Designing a minibinder for a DUF3006 protein

The DUF3006 domain-containing protein from Candidatus Termiticorpusculum sp. poses a mixed chemical problem: a binder must cover hydrophobic helical side chains set among arginines and lysine, while also meeting acidic strands and loops nearby.

Target sequence: MIIVDRIENGIAVCEIDGVMSDIPLSKISTGVCEGDVLIDLSNEGTFYTVDTAKTEQRRAEITKRFEHLKAKNKK

Starting minibinder, 79 residues: GVLEEIEREFRSPYGRLLRSPSGREFLAVLVPISPDRESLYVVNEKGELSEVAEVSRNARREDRLRLAREAYDELFPNQ

All structures and outcomes here are computed rather than measured. Each round mutates the best binder so far, called the baseline.

Problem. Binder Tyr14 touches target Ile62, Pro32 sits against target Arg59 and Ile62, and Glu38 forms a salt bridge with that arginine. In predicted binding, is Y14T+P32R+E38Y an improvement or a regression?

Solution. A large regression. No reliable bound arrangement emerges, so contacts cannot explain it. Removing an acid and adding a positive charge beside target Arg59 may be unfavorable.

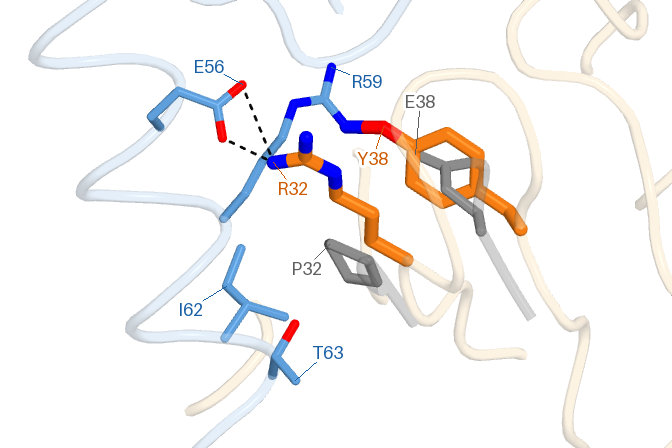
P32R and E38Y near target Arg59, Ile62 and Thr63, with old side chains gray, new ones orange and target residues blue. Here and below, any dashes link polar atoms that lie close in one sampled model; some don't hold up in repeat predictions, and the text doesn't count them.

Problem. Phe10, in the binder's first helix, nestles among target Ile62, Arg65, Phe66 and Leu69. Binder Ser34 makes a backbone hydrogen bond to target Arg59. What is the predicted impact of F10S+S34N on binding strength?

Solution. It decreases. Asn34 keeps the backbone bond, but Ser10 only grazes target Ile62, suggesting that serine is too small and polar to cover this patch.

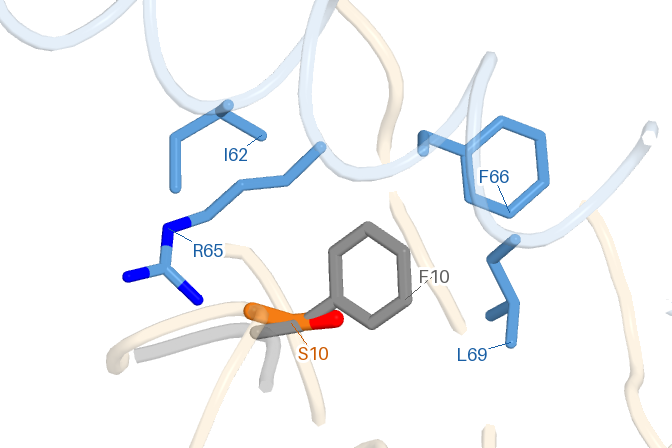
F10S beside target Ile62, Arg65, Phe66 and Leu69.

Problem. Binder strand residues Tyr41 and Leu49 both touch target Phe66, and the leucine also reaches target Leu69 and Lys70. Does Y41D+L49R cost any predicted binding?

Solution. Yes, some is lost. Asp41 scarcely reaches target Phe66, while Arg49 leaves target Leu69 and puts positive charge beside Lys70. Charged groups probably suit this hydrophobic surface poorly.

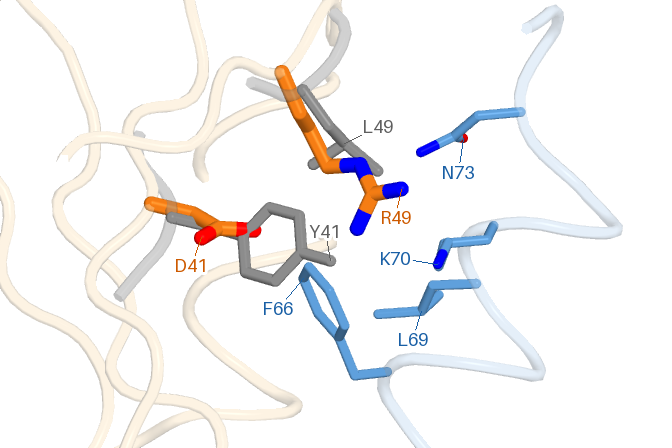
L49R and Y41D near target Phe66, Leu69 and Lys70.

Problem. Binder Val31, in the second strand, touches target Thr63 and Phe66, sharing that ring with Leu49. What does V31M+L49Y do to predicted binding?

Solution. Nothing notable, so the baseline stays. Met31 keeps both partners, and Tyr49 shifts to target Lys70 and Asn73. Binder Val29 and Val43 pick up target Phe66 and Leu69, perhaps compensating.

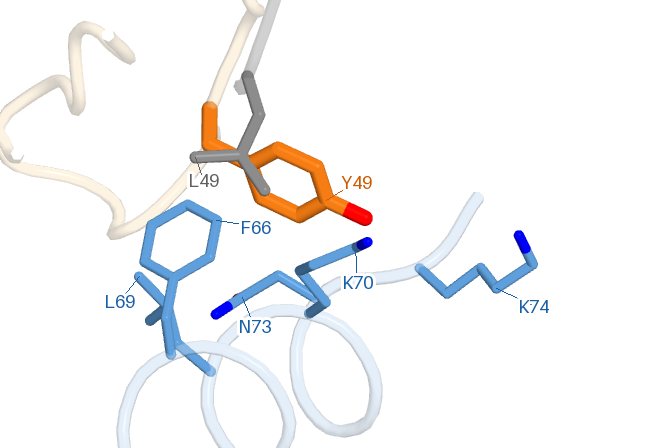
L49Y near target Phe66, Leu69, Lys70 and Asn73.

Problem. In the binder's loops, Arg11 lies near target Arg58, Pro13 touches target Asp5, Glu34 and Gly35, and Arg57 bonds to target Asp36 and the Glu34 backbone. Is predicted binding gained or reduced with R11V+P13K+R57Q?

Solution. Greatly reduced, and the binder cannot be placed with confidence. Losing the Arg57 salt bridge could contribute, but the mutations cannot be separated.

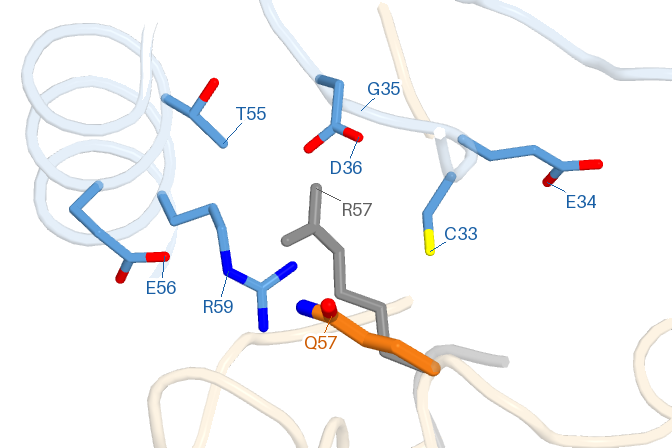
R57Q, overlaid on the earlier design's pose, near target Glu34, Asp36 and Arg59.

Problem. Binder Arg11 faces the like charge of target Arg58, Pro32 rests on target Arg59 and Ile62, and Tyr41 meets target Phe66. Is R11D+P32F+Y41V a predicted improvement or regression?

Solution. A large regression, with no dependable complex to inspect. Any benefit from reversing the charge may be outweighed by the reshaped hydrophobic surface.

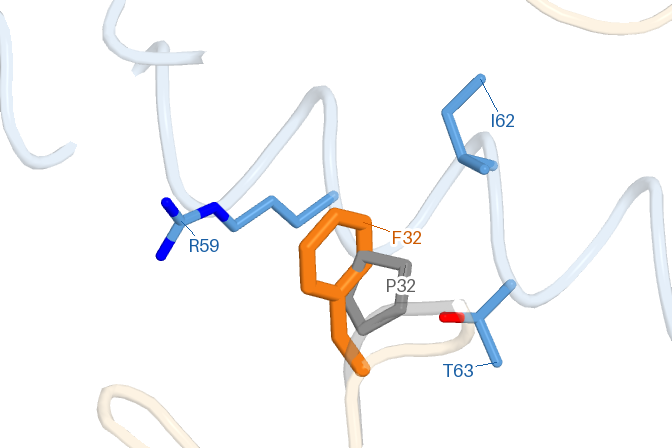
P32F beside target Arg59, Ile62 and Thr63.

Problem. Binder Pro32 also makes a backbone hydrogen bond to target Thr63, while loop residue Pro35 brushes target Glu56 and Arg59. How does P32Y+P35H affect predicted binding strength?

Solution. It decreases. His35 remains peripheral. Tyr32 keeps the backbone bond but loses target Ile62, and binder Glu38 loses its salt bridge. The larger ring may fit poorly here.

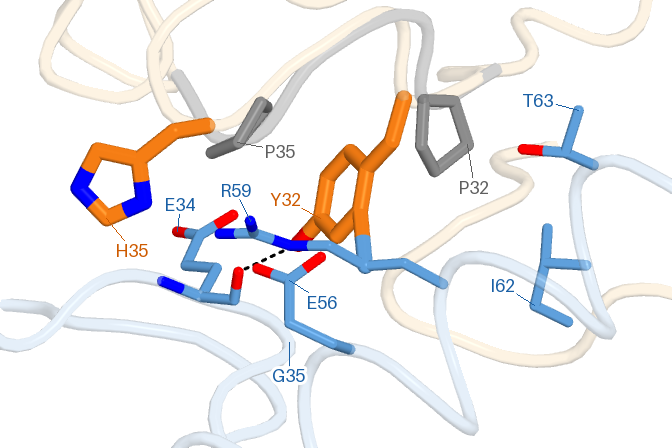
P32Y and P35H near target Glu56, Arg59, Ile62 and Thr63.

Problem. Binder Val31 and Pro32 together cover target Arg59, Ile62, Thr63 and Phe66. Does V31A+P32G cost any predicted binding?

Solution. Yes, a great deal, and no trustworthy placement results. Smaller side chains and a looser backbone plausibly undermine the strand's fit against the target helix.

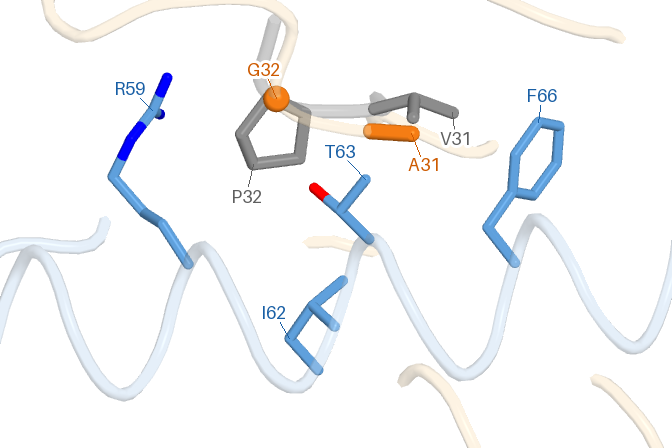
P32G and V31A beside target Arg59, Ile62, Thr63 and Phe66.

Problem. Binder Leu49 spans target Phe66, Leu69 and Lys70, while Arg57 pairs with target Asp36. What does L49V+R57H do to predicted binding?

Solution. It weakens it. Val49 no longer reaches target Lys70. His57 retains target Cys33 and the Glu34 backbone bond but lacks the salt bridge. Shorter reach at either position could be responsible.

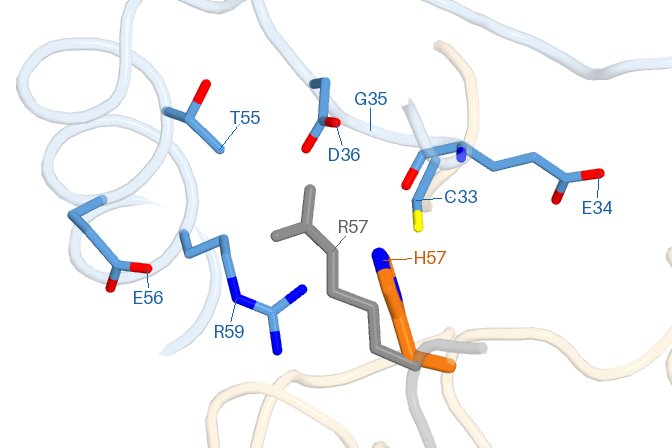
R57H near target Cys33, Glu34 and Asp36.

Problem. Binder Glu9 bonds through its backbone to target Arg65. Strand residue Glu38 and helix residue Arg61 form salt bridges with target Arg59 and Glu34, respectively. Is predicted binding gained or reduced with E9L+E38N+R61H?

Solution. Gained, and all three enter the baseline. Leu9 keeps the backbone bond, and His61 still touches target Arg6. Both salt bridges go, but binder Asn38 and the Arg37 backbone now hydrogen-bond to target Arg59. That arrangement may hold the arginine better, though no single mutation can be credited.

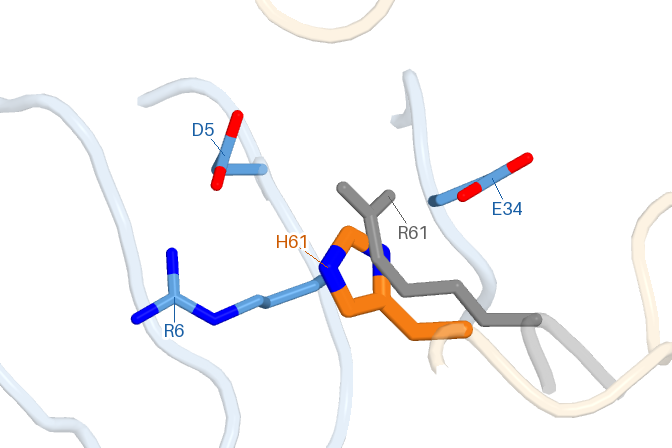
R61H near target Asp5, Arg6 and Glu34.

Problem. Binder Phe10 covers the hydrophobic patch, Leu30 grazes target Glu34 and Ile62, and the Ser34 backbone bonds to target Arg59. Is F10M+L30F+S34F a predicted improvement or regression?

Solution. Neither; it performs on par and is not kept. Met10 retains target Arg65 and Phe66, Phe30 makes no lasting contact, and Phe34 preserves the backbone bond. Methionine probably supplies hydrophobic cover that serine could not.

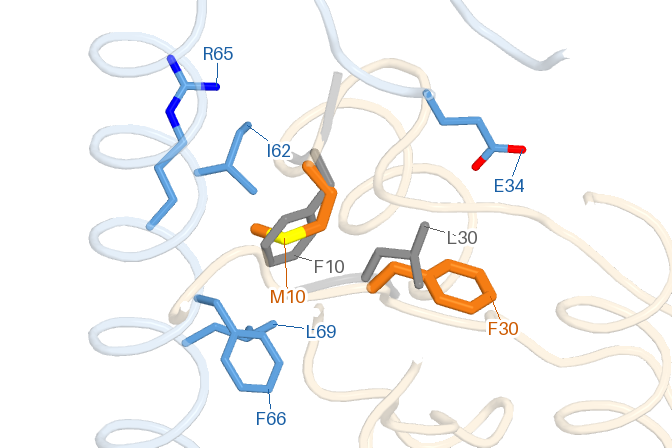
F10M and L30F near target Glu34, Ile62, Arg65 and Phe66.

Problem. Arg16, in the binder's first strand, forms a salt bridge with target Asp5, close to target Arg6. Binder Asn38 bonds to target Arg59. What is the predicted impact of R16Y+N38V on binding strength?

Solution. It falls sharply. Tyr16 hydrogen-bonds to target Asp5 without pairing its charge. Val38 disengages, and the backbone bonds from binder Ser34 and Arg37 to target Arg59 vanish. Both polar regions probably suffer.

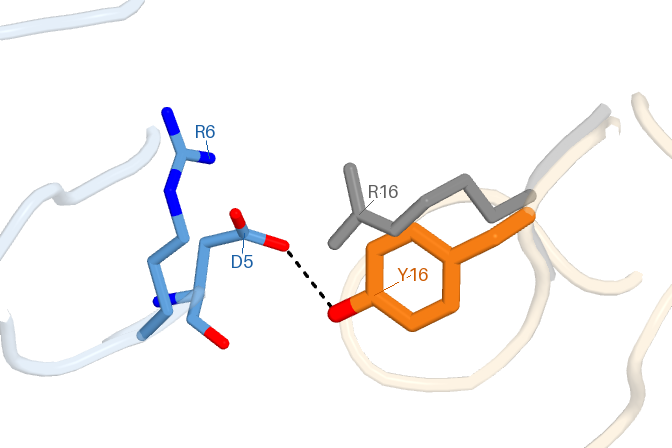
R16Y beside target Asp5 and Arg6.

Problem. Binder loop residue Ser12 hydrogen-bonds to target Asp5 and, through its backbone, Arg58. Its neighbor Pro13 touches target Asp5, Glu34 and Gly35. Does S12P+P13G cost any predicted binding?

Solution. No, it gains, and both mutations carry forward. Pro12 keeps the backbone bond and lies against target Ile3, Asp5, Glu15 and Arg58, while the Gly13 backbone bonds to target Asp5. Moving the proline likely improves packing while freeing a backbone NH at position 13.

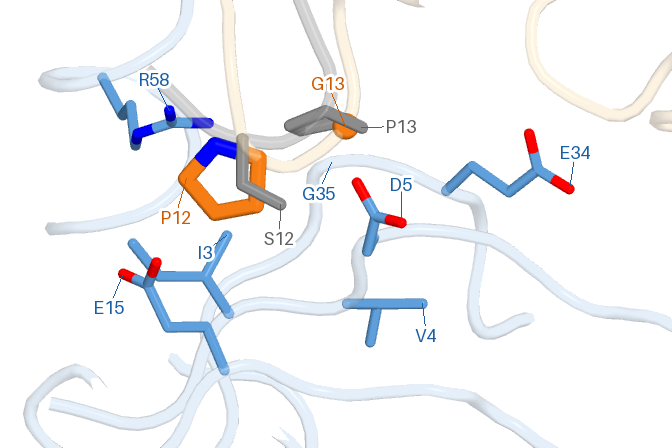
S12P and P13G near target Ile3, Asp5, Glu15 and Arg58.

Problem. Binder Pro32 still rests on target Arg59 and Ile62, whereas Glu62, in the binder's second helix, has no consistent target partner. What does P32D+E62M do to predicted binding?

Solution. It weakens it greatly. Met62 stays out of contact. Asp32 forms a salt bridge with target Arg59 but loses Ile62 and the Thr63 bond, and binder Arg37 and Asn38 release that arginine. The new charge pair apparently cannot replace proline's fit.

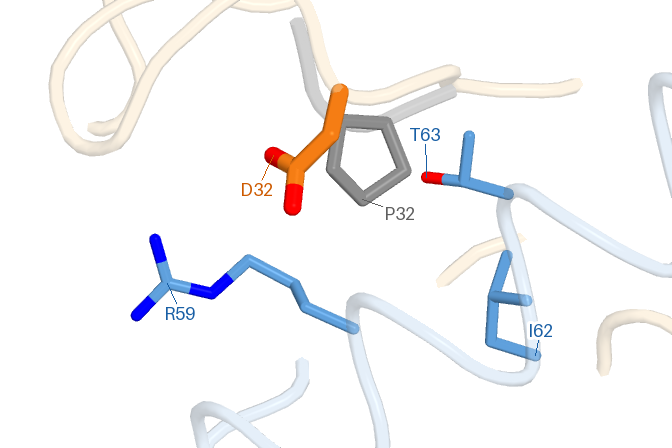
P32D beside target Arg59, Ile62 and Thr63.

Problem. Binder Pro12 contacts target Ile3, Asp5, Glu15 and Arg58, and Pro32 contacts target Arg59, Ile62 and Thr63. Is predicted binding gained or reduced with P12T+P32R?

Solution. Greatly reduced. Thr12 keeps most contacts and hydrogen-bonds to target Glu15. Arg32 pairs with target Asp36 but abandons Ile62 and Thr63, and hydrogen bonds around target Arg59 disappear. This makes position 32 the likelier cause.

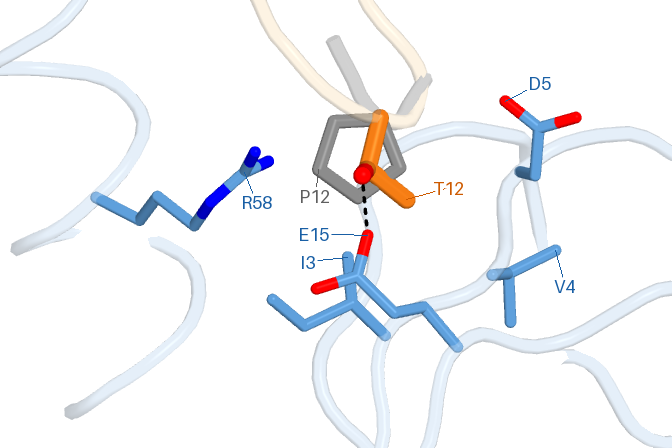
P12T near target Ile3, Asp5, Glu15 and Arg58.

Problem. The binder's Gly13 backbone bonds to target Asp5, and helix residue Arg64 forms a salt bridge with target Glu34. Is G13S+R64K a predicted improvement or regression?

Solution. An improvement, and both join the baseline. Lys64 keeps the salt bridge. Ser13 retains its backbone bond and adds hydrogen bonds to the backbones of target Asp5 and Gly35. Its small hydroxyl may help, although its effect is not isolated.

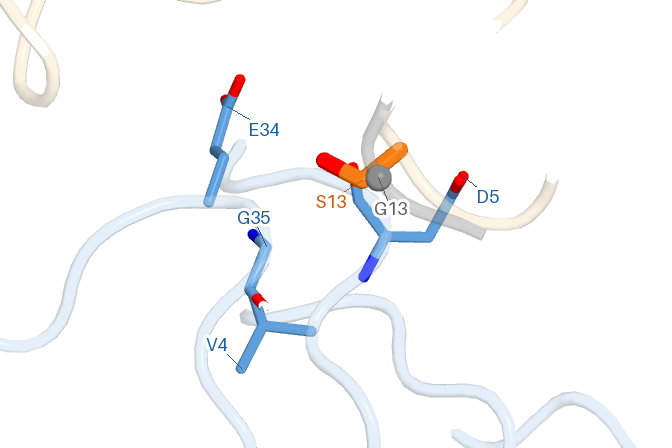
G13S near target Asp5, Glu34 and Gly35.

Problem. Binder Ser13 bonds to target Asp5 and Gly35, strand residue Val29 skims target Phe66, and helix residue Leu65 has no stable target contact. How does S13G+V29I+L65V affect predicted binding strength?

Solution. It is essentially unaffected, and the baseline stays. Gly13 loses the hydroxyl's bonds, Ile29 settles against target Phe66, and Val65 remains uninvolved. Better packing may offset the lost bonds, or those bonds may matter little.

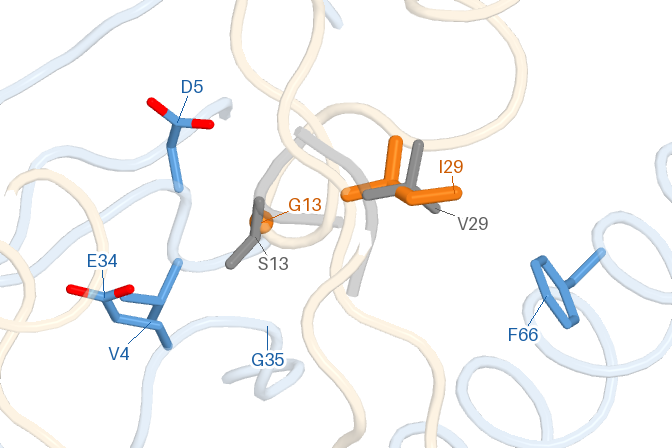
S13G and V29I near target Asp5, Gly35 and Phe66.

Problem. Binder Pro12 covers target Ile3, Asp5 and Glu15, while the binder's Asn38 and Arg37 backbone bond to target Arg59. Does P12S+R37K+N38Y cost any predicted binding?

Solution. Yes, much is lost. Ser12 hydrogen-bonds to target Glu15 but leaves Ile3, Asp5 and Arg58. Lys37 loses contact, although Tyr38 still bonds to target Arg59. Reduced loop packing and lost backbone bonds probably both contribute.

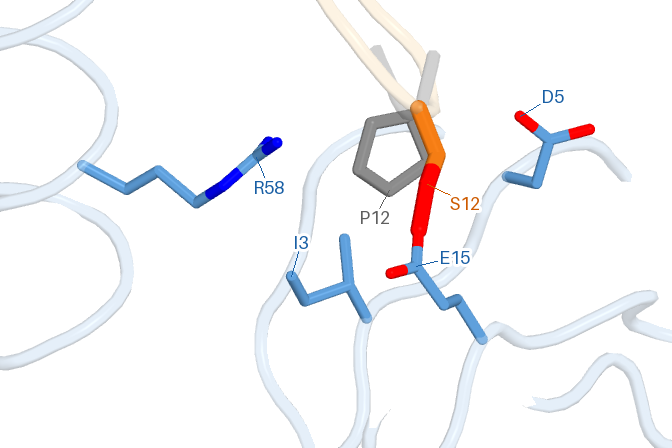
P12S near target Ile3, Asp5, Glu15 and Arg58.

The best design carries E9L+S12P+P13S+E38N+R61H+R64K. It has a confidently modelled interface and is predicted to bind far better than the start.

Final sequence: GVLEEIERLFRPSYGRLLRSPSGREFLAVLVPISPDRNSLYVVNEKGELSEVAEVSRNARHEDKLRLAREAYDELFPNQ

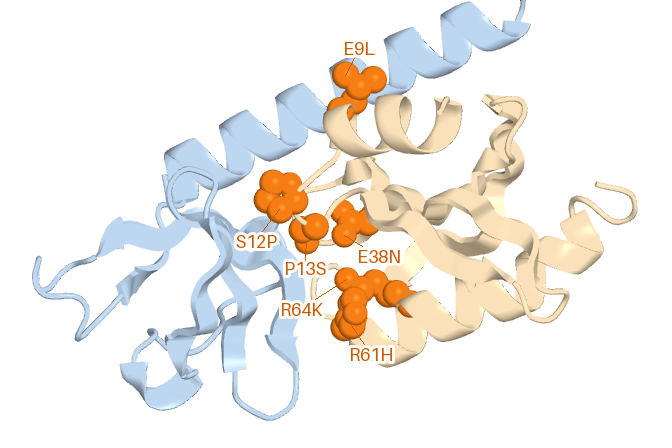
The final complex, with the target pale blue, the binder pale orange and side chains that differ from the start as orange spheres.

The predictions favor hydrophobic cover over target Ile62, Phe66 and Leu69, supplied by binder Phe10, Tyr14, Val31, Tyr41 and Leu49. Methionine at 10 or 31 and tyrosine at 49 appear tolerated, whereas variants with small or charged replacements at these positions fare worse. Pro32 is best retained: every variant replacing it loses ground, though each also carries other mutations.

Around that patch, the predictions favor binder proline at 12 against the target strands, and serine or glycine at 13 for backbone bonding to target Asp5. They also favor holding target Arg59 with binder Asn38 and nearby backbone groups, and keeping positive binder residues at 16, 57 and 64 opposite target Asp5, Asp36 and Glu34. They disfavor gaining a salt bridge at the expense of close packing and backbone hydrogen bonds.